# Substitutions in a minibinder against a Heliorestis nuclease domain

The target, from a Heliorestis protein containing a Phage-Barnase-EndoU-ColicinE5/D-RelE like nuclease 3 domain: MKKRIFDPSSRDIQIVGELDLEKVKSLVGVQFPEATVYIYPGAIKHIKKKHADIFETHYFFIPEIIVAPDYIGKNPKEPASIELYKRLNPTLLVAVKLSPKGYLHLSSFYDLDNAEHKIQKRLRTGRIVPYK

The starting 93-residue minibinder: LKVRATITSNGKVKKVKVYLARLGDVLFIIIVLIKPSGEKVVVWVLIDLKTRTVEAVANKPDIKVTVIQDPNNPRKVRATFPDEGVTVDAEVV

Modelled complex:
């Protein structure tokens, strides 16, 4: 496993991973213009405001979640967004959104409350699928 | 899975927290040291169950940490932080 992590204190835009665009299209029907996922300083600020404890301890895993999630889905409220789920004890969710300028960026990161119940329900309804 | 931890401290840090994560065959013991200033040191101890090896990554480049894996129990480690005066004995059960 590569131990690449981004610097959460940087004011620069940073790369956190690359999506498998063919797999994303196959699994959730979304066609993105490029694979690179960025993280913006504003997104880090937002995540720290809402989810400081999980970010501080678990941001190390963000690149792995992007490359190899356990489940993938679409955000039902946001048409240009996908959700990537990883069971790490806890279960973590990374949301990736396409900006109006055509760049993919990490928009949310948090631990999923009642994760096993929610995963079972979302699998049953088709909101998420296994990432295979 | 759960982590059991015994923390030995000389009192230089305010609090020590220990978390567990798992990624495939790698167990992560996440150690947070909270200094009196509020500054936090975070160390990710990676236990590779397949190779029976251990390594550590810190959130800051200047953190000194030594990790020793129990030769008879690959899920058991001792992490020593000499500058912070902390030893964490942890086992994933």
């Amino acid at each position: 496993m590569k131990k690449r992590i981004f610097d959460p204190s940087s004011r620069d835009i940073q790369i956190v991973g690359e999506l498998d665009l063919e797999k994303v299209k196959s699994l959730v029907g979304v066609q993105f213009p490029e694979a690179t996922v960025y993280i913006y300083p504003g997104a880090i600020k937002h995540i720290k405001k809402k989810h400081a404890d999980i970010f501080e301890t678990h941001y190390f895993f963000i690149p792995e979640i992007i490359v190899a999630p356990d489940y993938i889905g679409k955000n039902p409220k946001e048409p240009a967004s996908i959700e990537l789920y990883k069971r790490l004890n806890p279960t973590l969710l990374v949301a990736v959104k396409l900006s109006p300028k055509g760049y993919l960026h990490l928009s949310s990161f948090y631990d999923l409350d009642n994760a096993e119940h929610k995963i079972q329900k979302r699998l049953r309804t088709g909101r998420i699928v296994p990432y295979k | 899975l759960k982590v059991r931890a015994t923390i030995t401290s000389n009192g230089k840090v305010k609090k020590v927290k220990v978390y567990l994560a798992r990624l495939g065959d790698v167990l992560f013991i996440i150690i947070v040291l909270i200094k009196p200033s509020g500054e936090k040191v975070v160390v990710w101890v990676l236990i590779d169950l397949k190779t029976r090896t251990v390594e550590a990554v810190a959130n800051k480049p200047d953190i000194k940490v030594t990790v020793i894996q129990d030769p008879n129990n690959p899920r058991k480690v001792r992490a020593t932080f000499p500058d912070e005066g902390v030893t964490v004995d942890a086992e994933v059960v």

The binder's strands lay against a helical stretch of the target that included Glu56, Thr57, His58, Tyr59, Phe60, Phe61 and Glu64, with Met1, Lys3 and Leu88 alongside. All structures and binding effects were computed, and none was measured.

Each candidate was made from, and compared with, the parent sequence, meaning the best design so far. Substitutions were carried forward only where stated.

## 1. F28Y and W44Y

The binder's Phe28, on strand 3, rested against target Met1, Phe60 and Phe61. Its Trp44, on strand 4, contacted Thr57, Tyr59 and Phe60 and hydrogen-bonded to the Thr57 backbone. The pair was computed to bind far more weakly, and no reliable complex emerged. Either new hydroxyl might have suited this largely nonpolar surface poorly.

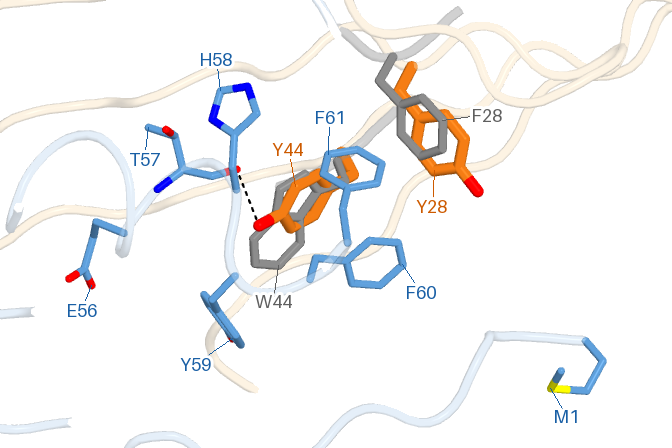
F28Y and W44Y near target Met1, Thr57, Tyr59, Phe60 and Phe61, with old side chains gray, new ones orange and target residues blue. Throughout, dashed lines are the polar contacts of just the one model drawn; the text counts only contacts that most of the models share.

## 2. A21F

Binder Ala21, on strand 2, sat against target Phe61. A21F made predicted binding much weaker, leaving the placement uncertain. A space that suited a methyl group probably could not hold a ring.

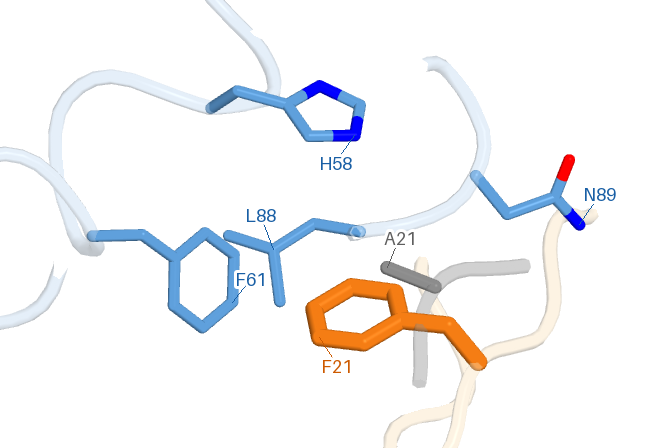
A21F near target His58, Phe61 and Leu88.

## 3. R22W and V32Y

Binder Arg22, on strand 2, shared a backbone hydrogen bond with target Leu88, while Val32, on strand 3, only grazed Thr57. Predicted binding improved, and this candidate became the parent sequence.

Trp22 kept the backbone bond, and the longer Tyr32 lay against Glu56 and Thr57. Elsewhere, binder Lys15 formed a salt bridge with Asp53, Tyr19 reached His58 and Ile30 reached Phe61. Broader coverage of the helix probably helped, although neither substitution could be credited alone.

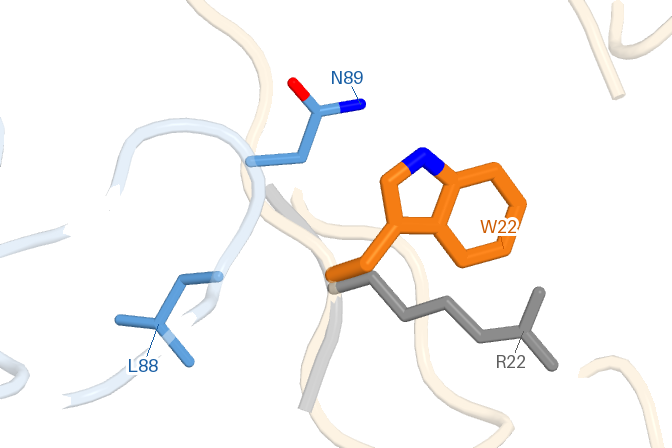
R22W beside target Leu88 and Asn89.

## 4. L20I

Binder Leu20, on strand 2, lightly touched target His58, Asn89 and Pro90. L20I was predicted to be roughly binding-neutral and was not retained. Isoleucine brushed Leu88, Asn89 and Pro90, and binder Phe28 lost Met1. Exchanging one loosely engaged hydrocarbon for another apparently mattered little.

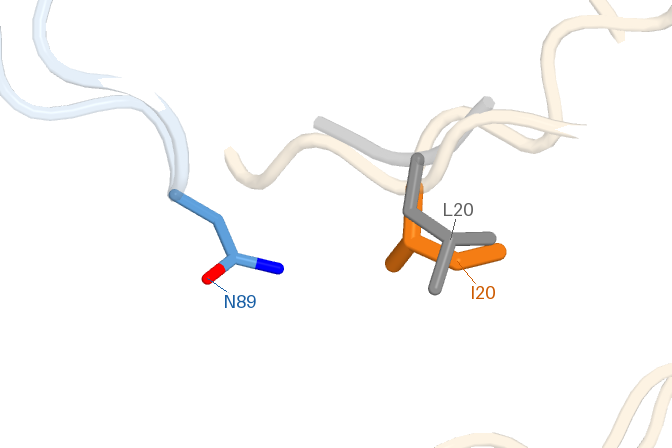
L20I beside target Asn89.

## 5. L23Y

Binder Leu23, on strand 2, nestled against target Glu64 and Leu88. The variant was modelled as a weaker binder. Tyrosine met Lys86 instead, and although binder Trp44 gained Ile5, the Lys15–Asp53, Tyr19–His58 and Phe28–Met1 contacts (binder residue first) disappeared. The ring may have been too large for leucine's place.

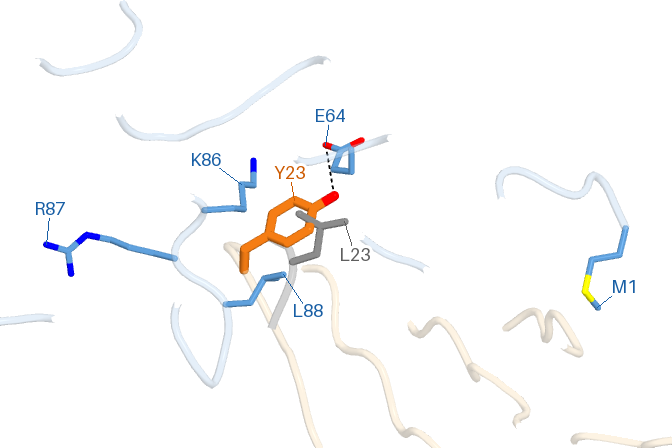
L23Y among target Glu64, Lys86 and Leu88.

## 6. W22F

Binder Trp22 held the backbone hydrogen bond to target Leu88. Relative to the parent sequence, W22F gave a poorer predicted binder. Phenylalanine lacked that bond and only skimmed Arg87 and Leu88. Binder Tyr32 lost Glu56, while Leu20 gained a backbone bond to Asn89 and Val42 met Thr57. Since any of these residues could supply the same backbone atoms, the side chain probably acted indirectly, by positioning the strand.

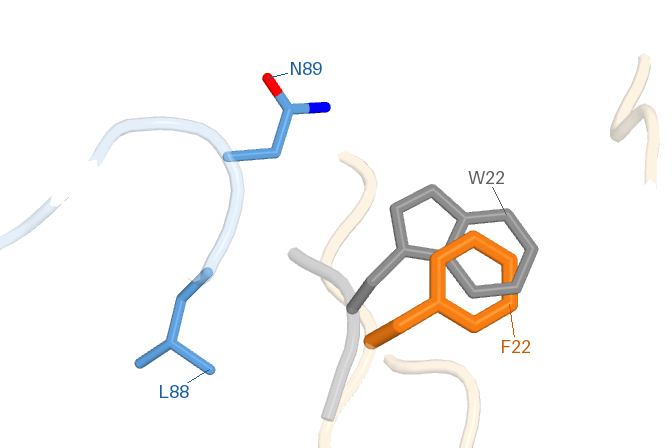
W22F beside target Leu88 and Asn89.

## 7. Y19A and F28M

Binder Tyr19, on strand 2, covered target Thr57 and His58, and Phe28 met Met1, Phe60 and Phe61. Far weaker binding was computed, with no dependable arrangement of the chains. Removing both rings probably cost broad packing surfaces, but their separate roles were unresolved.

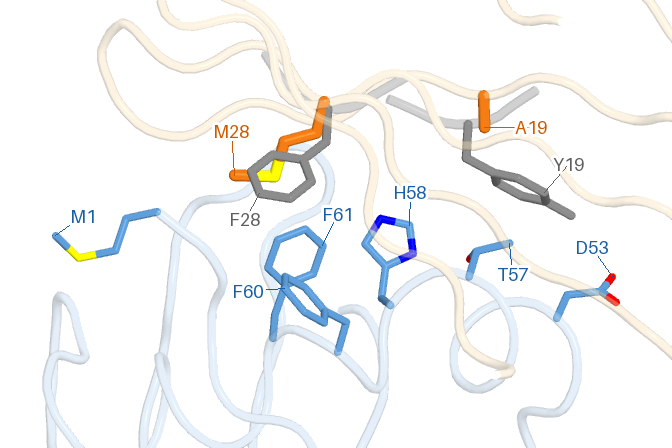
Y19A and F28M near target Met1, Thr57, His58, Phe60 and Phe61.

## 8. F28E

Binder Phe28 occupied the hydrophobic patch formed by target Met1, Phe60 and Phe61. F28E made predicted binding much weaker, and the binder found no convincing position. Burying a carboxylate among nonpolar groups would be costly, since it must shed water without gaining a polar partner.

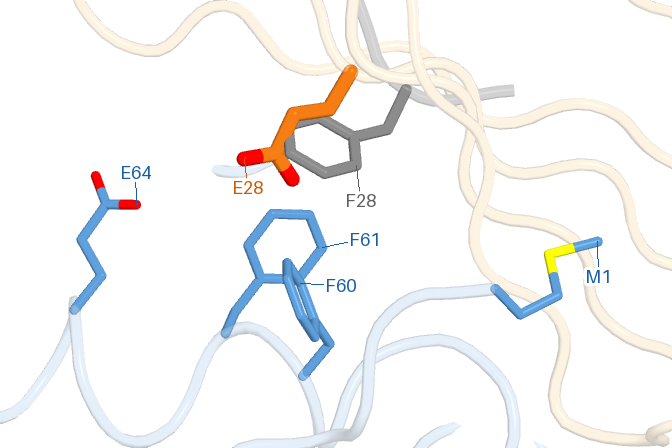
F28E near target Met1, Phe60, Phe61 and Glu64.

## 9. N59Y

Asn59, in a binder loop, made glancing contact with the target's Tyr59. Predicted binding suffered greatly with N59Y. The new ring only brushed Ile5 and Tyr59, while binder Lys15 lost its salt bridge to Asp53 and Lys40 stopped packing against Glu56. These modest changes did not fully explain so large a decline.

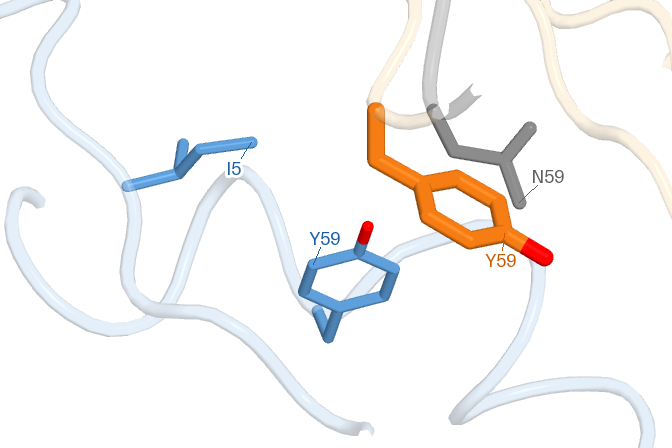
Binder N59Y beside target Ile5 and Tyr59.

## 10. I30F

Binder Ile30, on strand 3, fitted against target Thr57, His58 and Phe61. I30F was predicted to hinder binding severely, and no trustworthy complex formed. Phenylalanine was still hydrophobic, so its size and flat shape were the likelier problem.

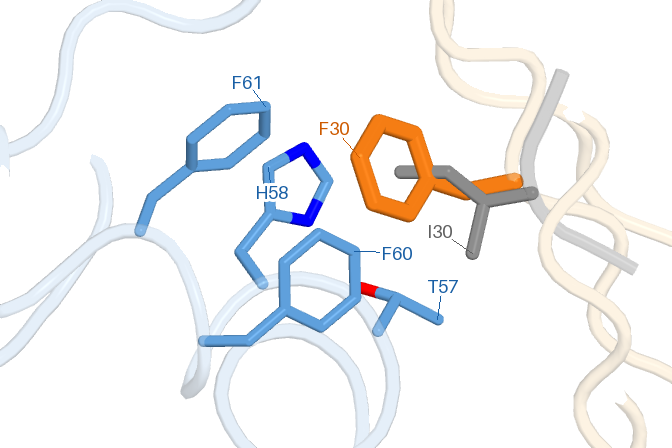
I30F near target Thr57, His58 and Phe61.

## 11. W44I

Binder Trp44 hydrogen-bonded to the target's Thr57 backbone and lay on Tyr59 and Phe60. The variant was modelled as a far weaker binder. Isoleucine, which has no side-chain donor, kept only Phe60. Binder Trp22 lost its Leu88 bond, and Tyr32 and Lys40 stopped packing on Glu56, despite new Ala21–Leu88 and Ile30–Phe60 contacts. The indole probably helped seat the whole sheet.

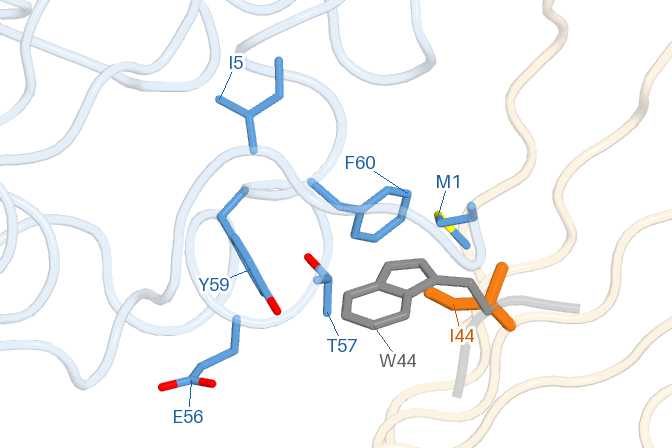
W44I near target Thr57, Tyr59 and Phe60.

## 12. Y32L

Binder Tyr32 spanned target Glu56 and Thr57. Relative to the parent sequence, Y32L gave a poorer predicted binder. Leucine touched only Thr57. Binder Trp44 gained packing there, but the Lys15–Asp53 and Tyr19–His58 contacts vanished. Tyrosine's reach along this polar part of the helix therefore seemed useful in itself.

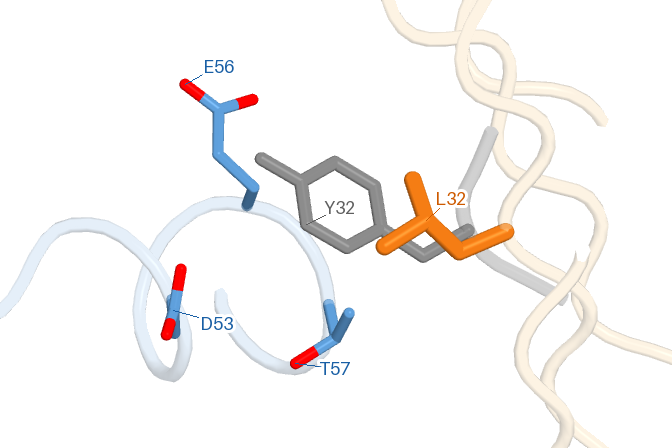
Y32L near target Asp53, Glu56 and Thr57.

## 13. Y19P and L46V

Binder Tyr19 lay over target Thr57 and His58, and Leu46, on strand 4, touched Met1. The pair was computed to bind much more weakly. Pro19 kept only Thr57, and Val46 had no lasting target contact. Binder Lys15 lost Asp53, Leu23 exchanged Glu64 for Lys86, and Trp22 met Asn89. Proline may have distorted the strand, although valine's shorter reach could also have contributed.

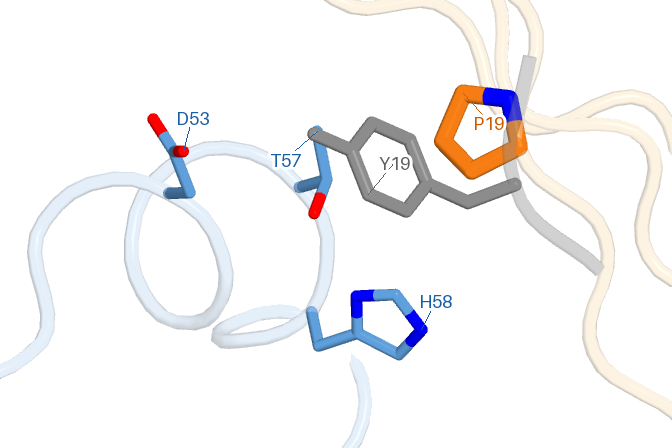
Y19P near target Asp53, Thr57 and His58.

## 14. L20I and W44Y

Binder Leu20 grazed target His58, Asn89 and Pro90, while Trp44 engaged the Thr57 backbone, Tyr59 and Phe60. Together the substitutions made predicted binding far weaker. Ile20 brushed only Asn89, and Tyr44 kept the hydrogen bond and Phe60 but lost Tyr59. Because L20I alone had been about neutral, W44Y was the likelier cause.

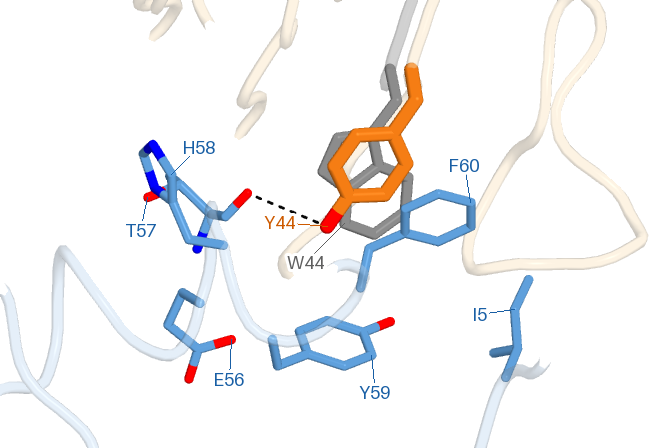
W44Y near target Thr57, Tyr59 and Phe60.

## 15. W22D and I30Q

Binder Trp22 bonded through its backbone to target Leu88, and Ile30 contacted Thr57, His58 and Phe61. Predicted binding suffered heavily, and the binder could not be placed with confidence. Aspartate tends to destabilize strands, and glutamine brought an amide into a packed position, so either might have been responsible.

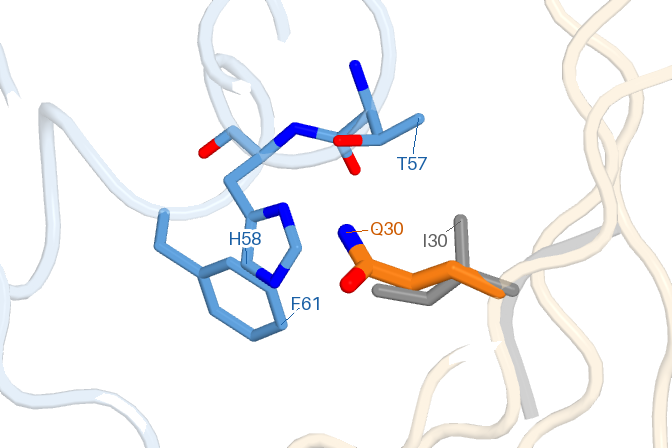
I30Q, laid onto the parent's pose, near target Thr57, His58 and Phe61.

## 16. W44Y

Binder Trp44 combined its bond to the target's Thr57 backbone with packing on Tyr59 and Phe60. W44Y alone was predicted to hinder binding greatly, and it yielded no reliable complex. Together with candidates 11 and 14, this suggested that neither hydrophobicity nor a hydrogen-bond donor could replace the full indole surface.

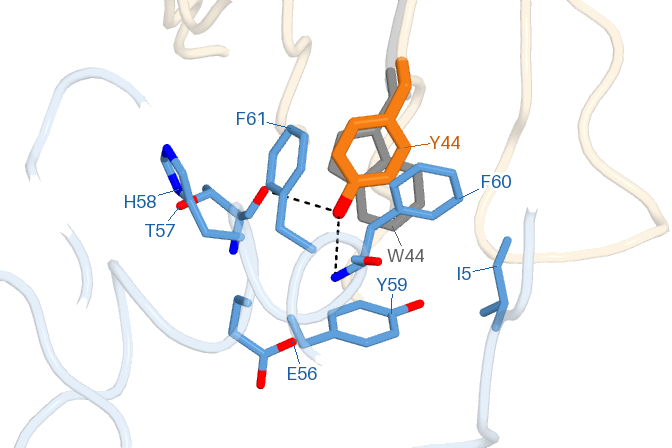
W44Y alone, near target Thr57, Tyr59, Phe60 and Phe61.

## 17. W22Q and Y32V

Binder Trp22 held the backbone bond to target Leu88, and Tyr32 covered Glu56 and Thr57. The variant was modelled as a weaker binder. Gln22 preserved the bond, but Val32 scarcely reached Thr57, and the Lys15–Asp53, Tyr19–His58 and Ile30–Phe61 contacts gained in candidate 3 were lost. The resemblance to Y32L pointed toward position 32, without excluding a role for position 22.

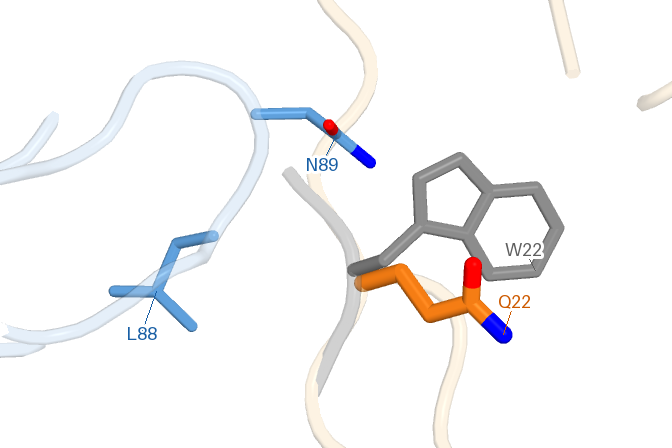
W22Q beside target Leu88 and Asn89.

## 18. L20K

Binder Leu20 sat loosely by target His58, Asn89 and Pro90. Relative to the parent sequence, L20K gave a better predicted binder, which became the new parent.

Lysine packed along Asn89 and hydrogen-bonded to both its side chain and its backbone, while the lysine's own backbone bonded to His58. Binder Leu1 also met Asn89, although Ile30 lost Phe61. A long side chain ending in a donor apparently suited this polar loop better than leucine or isoleucine.

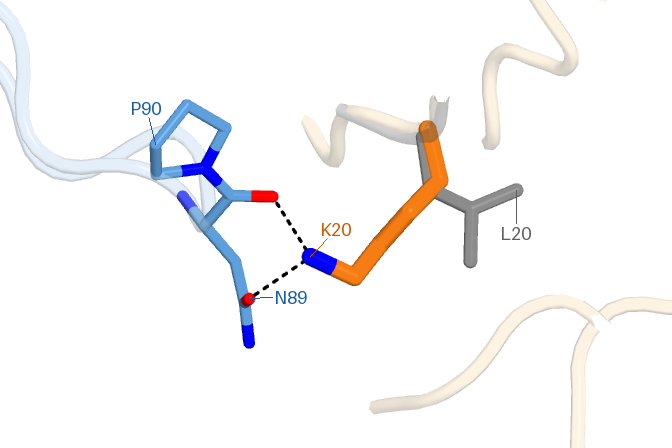
L20K beside target Asn89 and Pro90.

## 19. L1Y and L23V

Leu1, at the binder's N-terminus, rested on target Asn89, and Leu23 contacted Glu64 and Leu88. Weaker binding was computed for the pair. Tyr1 only grazed Asn89, whereas Val23 added Met1 and Phe61. Binder Ile30 regained Phe61 and Val57 moved from Lys3 to Phe60, but the Lys20–His58 hydrogen bond and Lys40–Glu56 salt bridge were lost. These polar losses may have outweighed the extra packing, though neither substitution was tested alone.

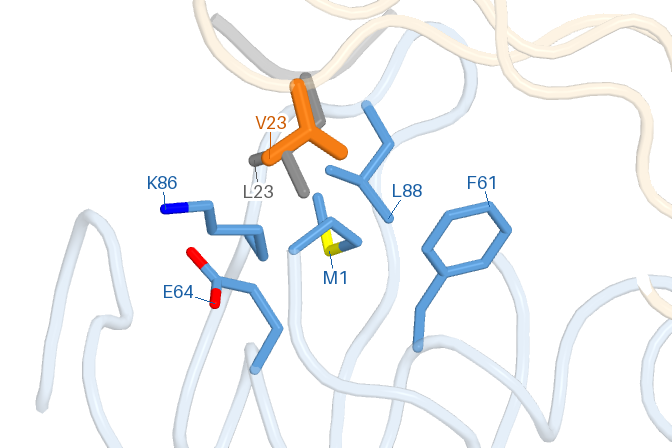
L23V among target Met1, Phe61, Glu64 and Leu88.

## The final design and the target's preferences

Candidate 18, carrying L20K, R22W and V32Y, was the best overall and was predicted to bind far better than the starting design, with a confidently modelled interface.

Its sequence: LKVRATITSNGKVKKVKVYKAWLGDVLFIIIYLIKPSGEKVVVWVLIDLKTRTVEAVANKPDIKVTVIQDPNNPRKVRATFPDEGVTVDAEVV

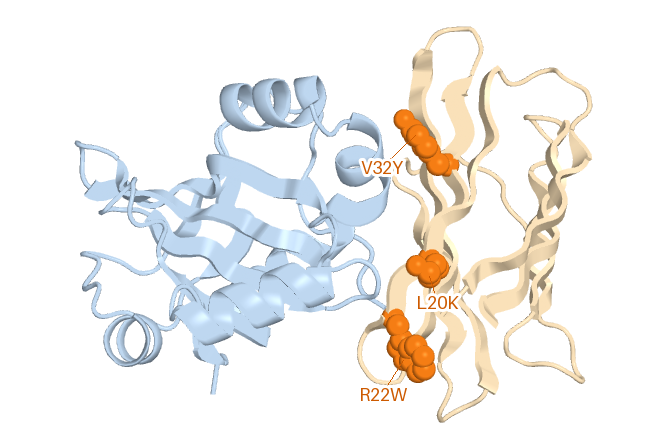
The final complex, with the target pale blue, the binder pale orange and side chains that differ from the start as orange spheres.

The predictions favored a closely fitted hydrophobic center on the binder: Trp44 against target Tyr59, Phe60 and the Thr57 backbone, Phe28 against Phe60 and Phe61, a small Ala21 against Phe61, and a compact, branched Ile30 against Thr57 and His58. Leu23 suited Glu64 and Leu88, and Trp22 supported the backbone bond to Leu88.

Around that center, they favored reach and polar partners. Binder Tyr32 extended over target Asp53, Glu56 and Thr57, and Tyr19 covered Thr57 and His58, although it was never varied alone. Lys20 supplied hydrogen bonds to Asn89, while Lys15 and Lys40 paired with Asp53 and Glu56.

The predictions disfavored aromatic rings at binder positions 21, 23, 30 and 59, a negative charge at 28, and smaller replacements for Trp22, Tyr32 or Trp44.